# Mutating an antibody against a Mop domain

The surface in question is a patchwork of strands rich in valine and isoleucine, a helix carrying glutamates, and loops carrying lysines. It belongs to our target, a Mop domain-containing protein, and the binder is an antibody Fv. Every structure and binding outcome here is a computed prediction, and none comes from an assay.

Target sequence: MHVSARNVLKGRVKKINEGSVNTEVIIDVGGAEIVSVITKSSAEELKIEEGGEVYAVIKASNVMLGVDH

Starting heavy and light chains: VH: QVHLVQSGSELKKPGASVKVSCKASGYDIELHVMKWVRQAPGQGLEWMGWIVAVIGKTAYAQGFTGRFVFSLDTSVDTAFLEISSLKTEDTGIYYCATNPGEDDVMIISLLAPMTVWGRGTLVTVSS VL: QSVLTQPPSASGTPGQSVNISCSGSSSNFGKLDIYWYQQLPGTAPKLLIYRNDKRRSGVPDRFSGSKSDTSASLAISGLRSEDEADYYCATTERENSRTLFGGGTKLTVL

Computed backbone of the complex, before any changes:
């Protein structure tokens, strides 16, 4: 299955919560926050910093839908 | 495992065009930054620019804003560098490079260093 | 205009240590993160050091990076013949996402 559209959210790193192994990155995407957990080494290698401009990318298969009745 | 496989050497005359390909495997080329680097014979590395398909952005370094065009065909995970109106000073090795990052929720950072490189494509321009 | 300056060459004998310097033309050099690439003859560059002093997985610990407000350095201890290569410092500027390479240093192991 080809998925040509991705969930891509331009944002700014609001906060970085460093753990010993993982880093939690809170991204402000304009009216919402996206929370990403990546390894500490990846956050450092990708140069993820507070105040930095980033794009959060979410696989379509990871988006869950809720509906009201 | 991410790999970048570049097309073979090219021998061209001045004024011709060339299209270098860079095929990605183990990596969704649409979701990542692809950077291009030139190395003239006996010279250092020269950053040419980048392309990111999913955000619809391309940037070219100074001196590469004219005859050089980056493009992508995401259906076959292949990046292209096209050079038109070739000059002898375009002779060199052209590399594609990227930083694939981790999966699940991905963060694109334009500041990331290049961690995976193609082997380079030699383009020779001579009359 | 931002420029990264490296000596064009460096040399050492097996077992010795060598330092390769990288300096910038901008007063903002201290705020840059410096990367180091190794290019063995006939091959593509390989990332050794990122964020000034962090060694990439699989890189021997005899390679180390350091940085001050005015310069950066790649140190290679226990020099081996296979370390003979070109070494490039690099950075990506935050404001414009422009990558800069130093001119490269050719290391000869005598």

Numbering runs sequentially along each chain, without an antibody numbering scheme. Binder residues are marked heavy or light, and unmarked residues belong to the target. Each step mutates the baseline, meaning the best design so far. The starting design has no reliably predicted position on the target.

## Step 1: heavy Gly101Asn and Met106Ile

Q: What do heavy Gly101Asn and Met106Ile do to predicted affinity?

A: Nothing meaningful, so the baseline stays. Both lie in CDR-H3, the heavy chain's third binding loop. One adds a polar amide and the other swaps a flexible hydrophobe for a branched one, but the binder's placement remains too uncertain to assign contacts.

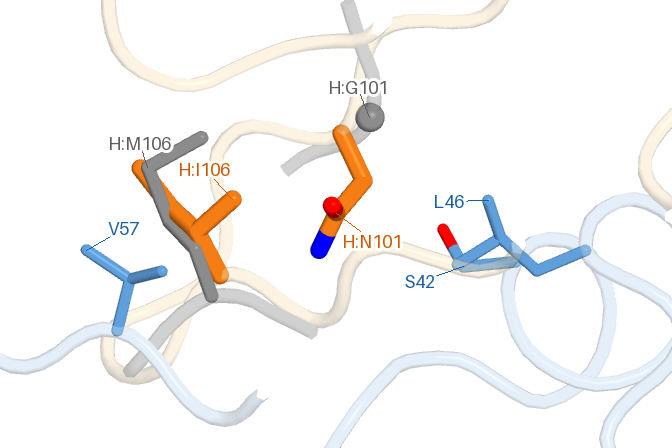
Heavy Gly101Asn and Met106Ile with target Ser42, Leu46 and Val57; close-ups show old side chains in gray, new ones in orange and target residues in blue. In every panel, a dashed line is a polar contact in that particular model; a bond that most other predictions lack is treated as absent in the text.

## Step 2: heavy Gly101Trp and Ala112Lys

Q: Should we expect heavy Gly101Trp and Ala112Lys to leave binding intact, or change it?

A: Change it, for the worse, and we keep neither. Two small CDR-H3 residues give way to a bulky ring and a positive charge. Neither design docks convincingly, so contacts cannot explain the decline.

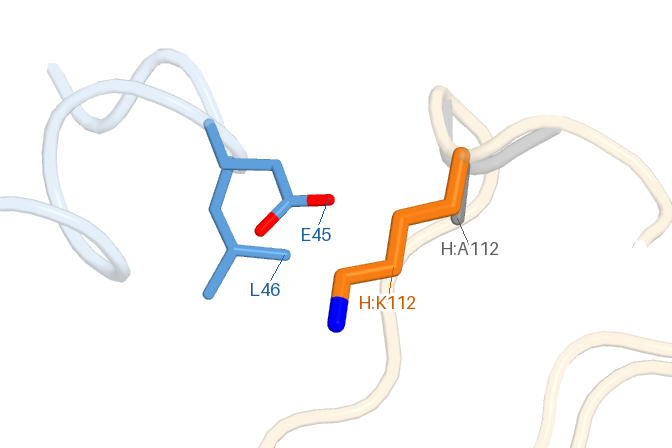
Heavy Ala112Lys with target Glu45 and Leu46, the old binder laid onto the new pose.

## Step 3: heavy Asn99Val and Ser109Asn

Q: Is the variant with heavy Asn99Val and Ser109Asn predicted to improve on the baseline?

A: Yes, and it becomes the baseline. A credible pose now appears. In CDR-H3, heavy Val99 rests against Leu46 of the target helix, while heavy Asn109 hydrogen-bonds to the backbone of Leu46 and Lys47 and touches Val54. Valine suits a greasy neighbor, and an amide can satisfy exposed backbone groups where a helix ends. Either or both could account for the gain.

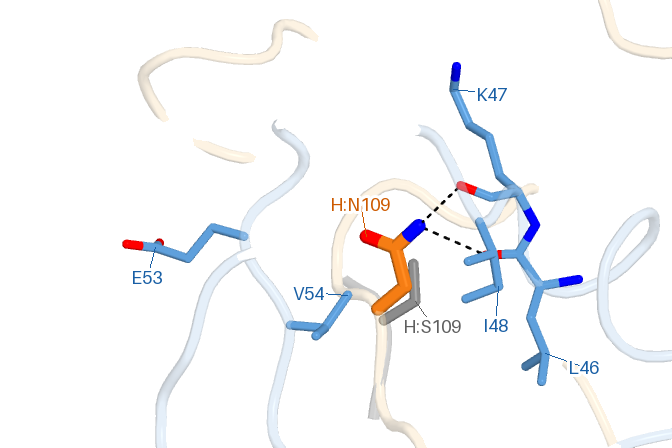
Heavy Ser109Asn with target Leu46, Lys47, Ile48, Glu53 and Val54.

## Step 4: heavy Leu110Phe

Q: Does heavy Leu110Phe show enhanced predicted affinity over the baseline?

A: No, it is greatly diminished, and leucine stays. This CDR-H3 leucine only grazes Tyr55, yet with phenylalanine the model can no longer place the binder reliably. So faint a contact explains little; perhaps the rigid ring disturbs the loop's shape.

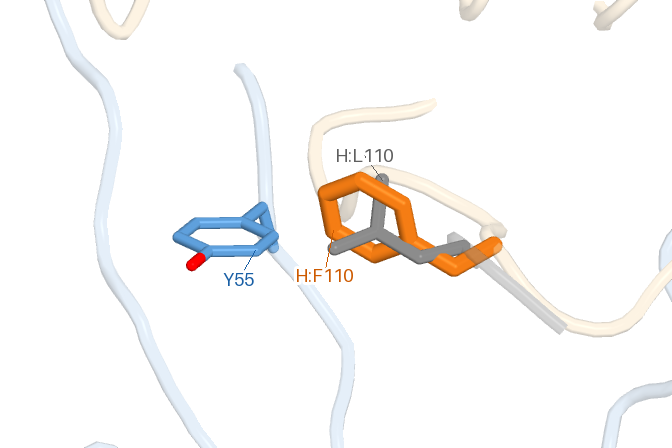
Heavy Leu110Phe with target Tyr55, the variant laid onto the earlier design's pose.

## Step 5: heavy Asp103Gly and Met106Ile

Q: What's the predicted binding outcome of heavy Asp103Gly and Met106Ile?

A: A large improvement, and both carry forward. Heavy Asp103 hydrogen-bonds through its backbone to Lys59, whereas glycine merely brushes Val37. Heavy Ile106 keeps the methionine's backbone-to-backbone bond with Val57 but gives up its packing there.

The new contacts arise elsewhere: heavy Glu102 meets Ser42, heavy Val105 meets Ile34, and heavy Val54 meets Val8. Glycine's flexibility and isoleucine's preference for strands may help CDR-H3 settle. Heavy Met106Ile also features in the neutral step 1, but with another partner and baseline, so we cannot divide the credit.

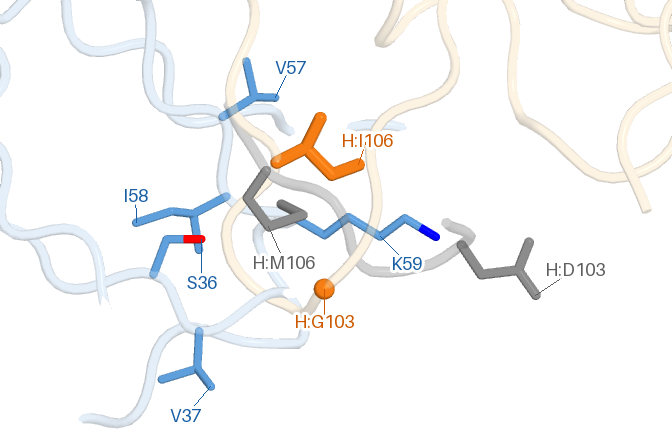
Heavy Asp103Gly and Met106Ile with target Ser36, Val37, Val57, Ile58 and Lys59.

## Step 6: heavy Ile106Arg and light Arg56Lys

Q: Would heavy Ile106Arg with light Arg56Lys hurt how this binder sticks to the target?

A: Yes, the pair is predicted to hurt, and we drop it. Heavy Arg106 retains the backbone bond to Val57. In CDR-L2, light Lys56 preserves the salt bridge to Glu45 and also packs against it. Heavy Val105 loses Ala56, but heavy Asp28 gains a salt bridge to Lys59, and heavy Glu30 reaches Val3 and Ser4. These contacts offer no clear explanation, though a charge beside a hydrophobic strand may be costly.

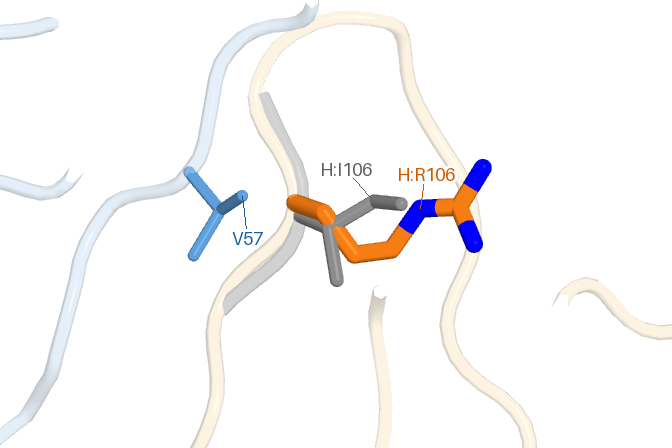
Heavy Ile106Arg with target Val57.

## Step 7: heavy Val99Gly and Ile108Glu

Q: What do heavy Val99Gly and Ile108Glu do to predicted affinity?

A: They lower it sharply, and the baseline stands. Heavy Val99 covers Leu46, while heavy Ile108 pairs its backbone with Tyr55 and leans on Val57. The variant has no dependable pose. Removing one hydrophobic side chain and replacing another with a charge plausibly undermines both footholds.

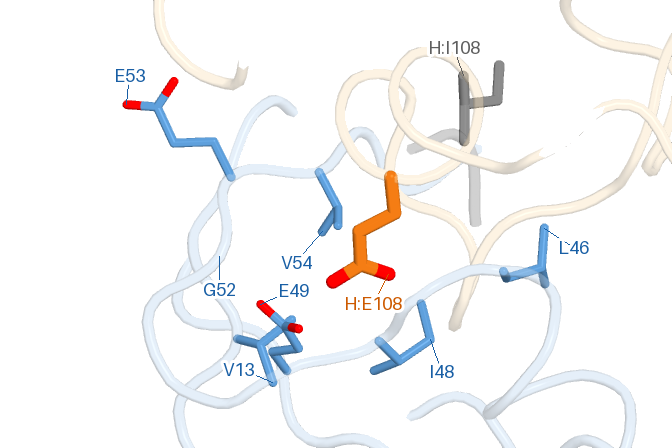
Heavy Ile108Glu with target Val13, Leu46, Ile48, Glu49, Gly52, Glu53 and Val54, the variant laid onto the earlier design's pose.

## Step 8: heavy Asp104Phe and Leu110Lys

Q: Should we expect heavy Asp104Phe and Leu110Lys to leave binding intact, or change it?

A: Change it, much for the worse, so neither stays. At heavy 104 in CDR-H3, phenylalanine skims Val57, Ile58 and Asn62 just as aspartate does, so the ring finds no real packing. Heavy Lys110 lacks even the leucine's faint touch on Tyr55, and light Arg51 lets go of Lys47 and Ile48. This echoes step 4, although here the phenylalanine could be responsible.

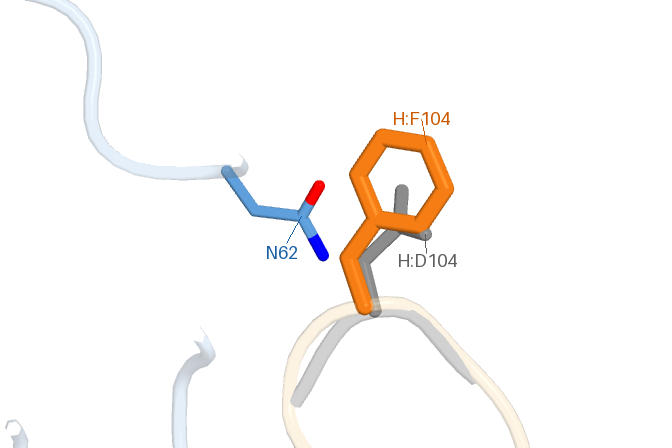
Heavy Asp104Phe with target Asn62.

## Step 9: heavy Glu102Asp

Q: Is heavy Glu102Asp predicted to improve on the baseline?

A: No, they are roughly equal, and glutamate stays. Both CDR-H3 acids pack against Ile38 and Thr39 and hydrogen-bond to Ser42 and to the side chain and backbone of Thr39. The shorter aspartate loses packing on Ser42; elsewhere, heavy Val54 leaves Val8, and light Arg51 leaves Lys47 and Ile48. The preserved hydrogen bonds seem to matter more.

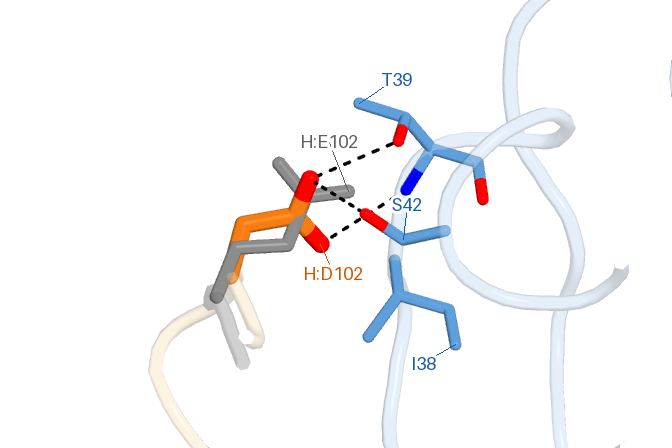
Heavy Glu102Asp with target Ile38, Thr39 and Ser42.

## Step 10: heavy Ile107Val

Q: Does heavy Ile107Val show enhanced predicted affinity over the baseline?

A: No, it is diminished, and we keep isoleucine. This CDR-H3 side chain nestles among Val25, Ile27, Ser36, Ile48 and Val54. Valine, one carbon smaller, reaches only Ile48 and Val54, and light Arg51 also loses its packing on Lys47. The likely cost is an underfilled hydrophobic pocket.

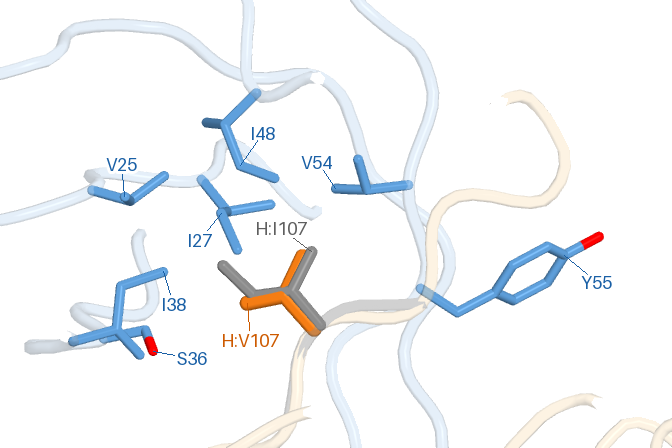
Heavy Ile107Val with target Val25, Ile27, Ser36, Ile38, Ile48, Val54 and Tyr55.

## Step 11: heavy His32Leu

Q: What's the predicted binding outcome of heavy His32Leu?

A: An improvement, giving us a new baseline. Neither side chain at this CDR-H1 position holds a lasting contact with the target. Nearby, however, heavy Asp28 gains a salt bridge to Lys59, and heavy Glu30 bonds to the backbone of Ala5. Heavy Val54 and light Arg51 shed the same contacts as in step 9. The benefit is probably indirect, with leucine repositioning its loop.

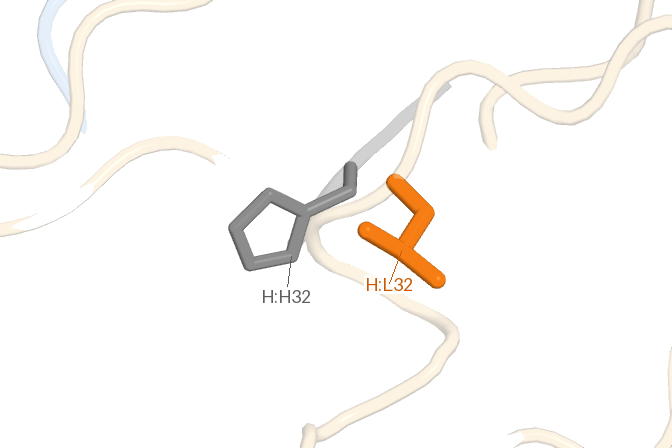
Heavy His32Leu, with no target residue close enough to draw.

## Step 12: heavy Val99Tyr

Q: Would heavy Val99Tyr hurt how this binder sticks to the target?

A: Yes, it is predicted to hurt, so valine remains. Tyrosine keeps the packing on Leu46, adds packing on Glu45, and hydrogen-bonds to Ser42 and Glu45. Light Arg51 gains contacts with Glu44 and Lys47, while heavy Thr115 loses Glu45. More contacts need not mean a better fit: the ring may crowd the helix where a compact hydrophobe sits comfortably.

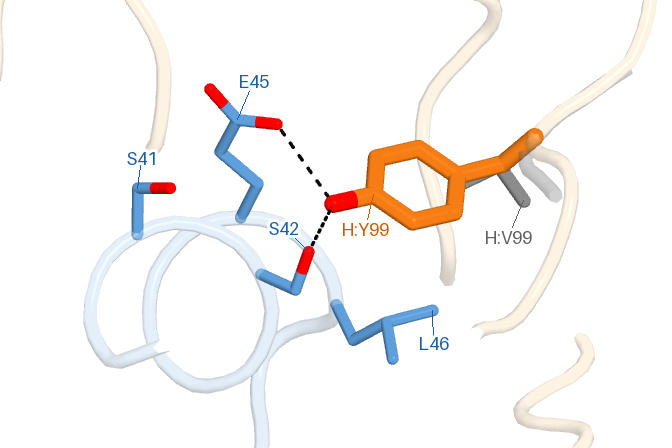
Heavy Val99Tyr with target Ser41, Ser42, Glu45 and Leu46.

## Step 13: heavy Glu102Asp

Q: What does heavy Glu102Asp do to predicted affinity now that heavy Leu32 is present?

A: Affinity holds steady, and the baseline is unchanged. Aspartate again gives up packing on Ser42 while keeping the hydrogen bonds to Thr39 and Ser42. Their hydroxyls appear to accept a carboxylate on either length of side chain.

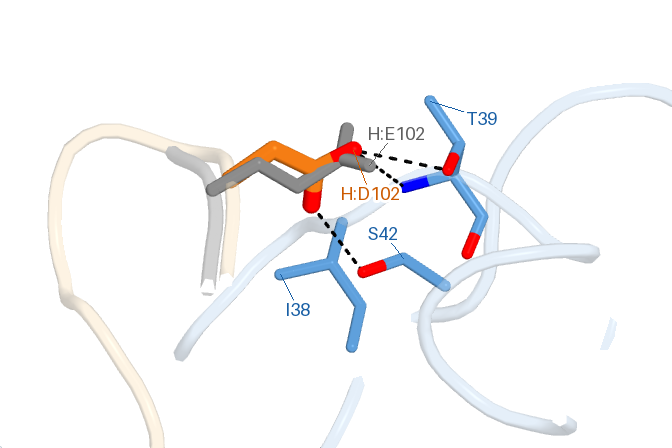
Heavy Glu102Asp with target Ile38, Thr39 and Ser42.

## Step 14: heavy Asp28Glu and Glu102Asp

Q: Should we expect heavy Asp28Glu with Glu102Asp to leave binding intact, or change it?

A: Leave it intact, and neither is adopted. In CDR-H1, heavy Glu28 maintains the salt bridge to Lys59 but loses the hydrogen bond to His2. Heavy Asp102 keeps its hydrogen bonds, now packing on Ile38 and Ser42 but not Thr39, and heavy Val105 slips off Ala56. Keeping both acids apparently suffices.

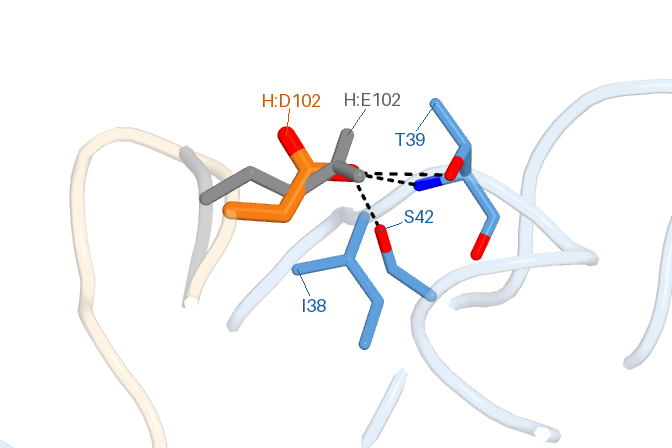
Heavy Glu102Asp with target Ile38, Thr39 and Ser42.

## Step 15: heavy Glu102Leu and Ile106Gly

Q: Is the variant with heavy Glu102Leu and Ile106Gly predicted to improve on the baseline?

A: No, it is a long way backward, and we discard it. Leucine's side chain cannot hydrogen-bond, and of the glutamate's contacts it retains only packing on Ser42. Heavy Gly106 still bonds to the Val57 backbone but may loosen the strand.

The neighbors shift too: heavy Val105 loses Ala56, heavy Ile107 trades Ile48 for Ile38, and heavy Leu110 settles against Tyr55. Heavy Lys57 also approaches the like charge of Lys10. The lost hydrogen bonds are a reasonable suspect, but neither mutation is tested alone.

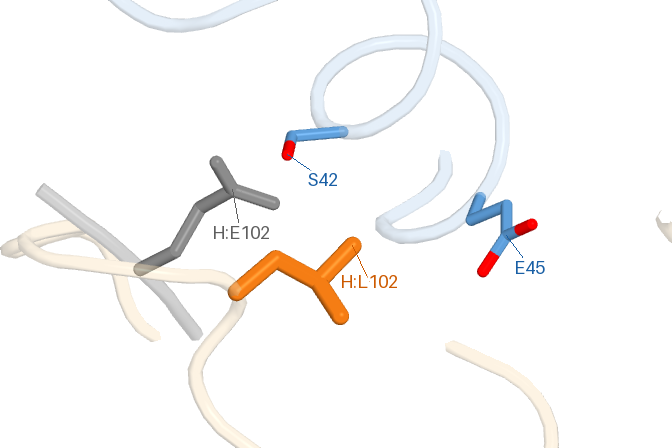
Heavy Glu102Leu with target Ser42 and Glu45, the old binder laid onto the new pose.

## The resulting design

The best design overall comes from step 11 and carries heavy His32Leu, Asn99Val, Asp103Gly, Met106Ile and Ser109Asn. It is predicted to bind far better than the start, with a confidently modelled interface.

Final sequences: VH: QVHLVQSGSELKKPGASVKVSCKASGYDIELLVMKWVRQAPGQGLEWMGWIVAVIGKTAYAQGFTGRFVFSLDTSVDTAFLEISSLKTEDTGIYYCATVPGEGDVIIINLLAPMTVWGRGTLVTVSS VL: QSVLTQPPSASGTPGQSVNISCSGSSSNFGKLDIYWYQQLPGTAPKLLIYRNDKRRSGVPDRFSGSKSDTSASLAISGLRSEDEADYYCATTERENSRTLFGGGTKLTVL

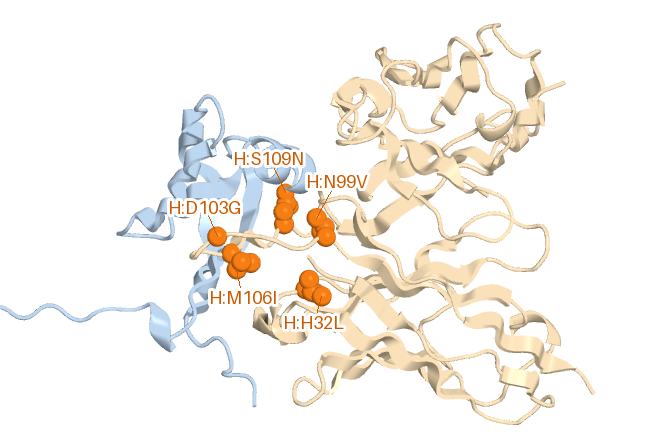
The whole final complex, with the target in pale blue, the binder in pale orange and side chains that differ from the start as orange spheres.

## What this target wants from a binder

The predictions favor a CDR-H3 that lies along a target strand, with heavy 106 and 108 pairing their backbones with Val57 and Tyr55. Branched hydrophobes suit this stretch: isoleucine at heavy 106 and 108, valine at heavy 105 against Ile34, Ala56 and Ile58, and a pocket-filling isoleucine at heavy 107.

Around the helix, they favor a compact hydrophobe at heavy 99, either acid at heavy 102, and asparagine at heavy 109, although that asparagine, like heavy Gly103, is never tested alone. At the rim, the model pairs an acid at heavy 28 with Lys59, light Asp33 with Lys47, light Arg51 with Glu49, and light Arg56 with Glu45. Leucine is preferred at heavy 32 and 110 despite little or no direct contact.

On single-mutation evidence, the predictions argue against shrinking heavy 107 or placing aromatic rings at heavy 99 or 110. Paired mutations suggest, less firmly, avoiding charge or glycine at heavy 106, an acid at heavy 108, and a nonpolar side chain at heavy 102.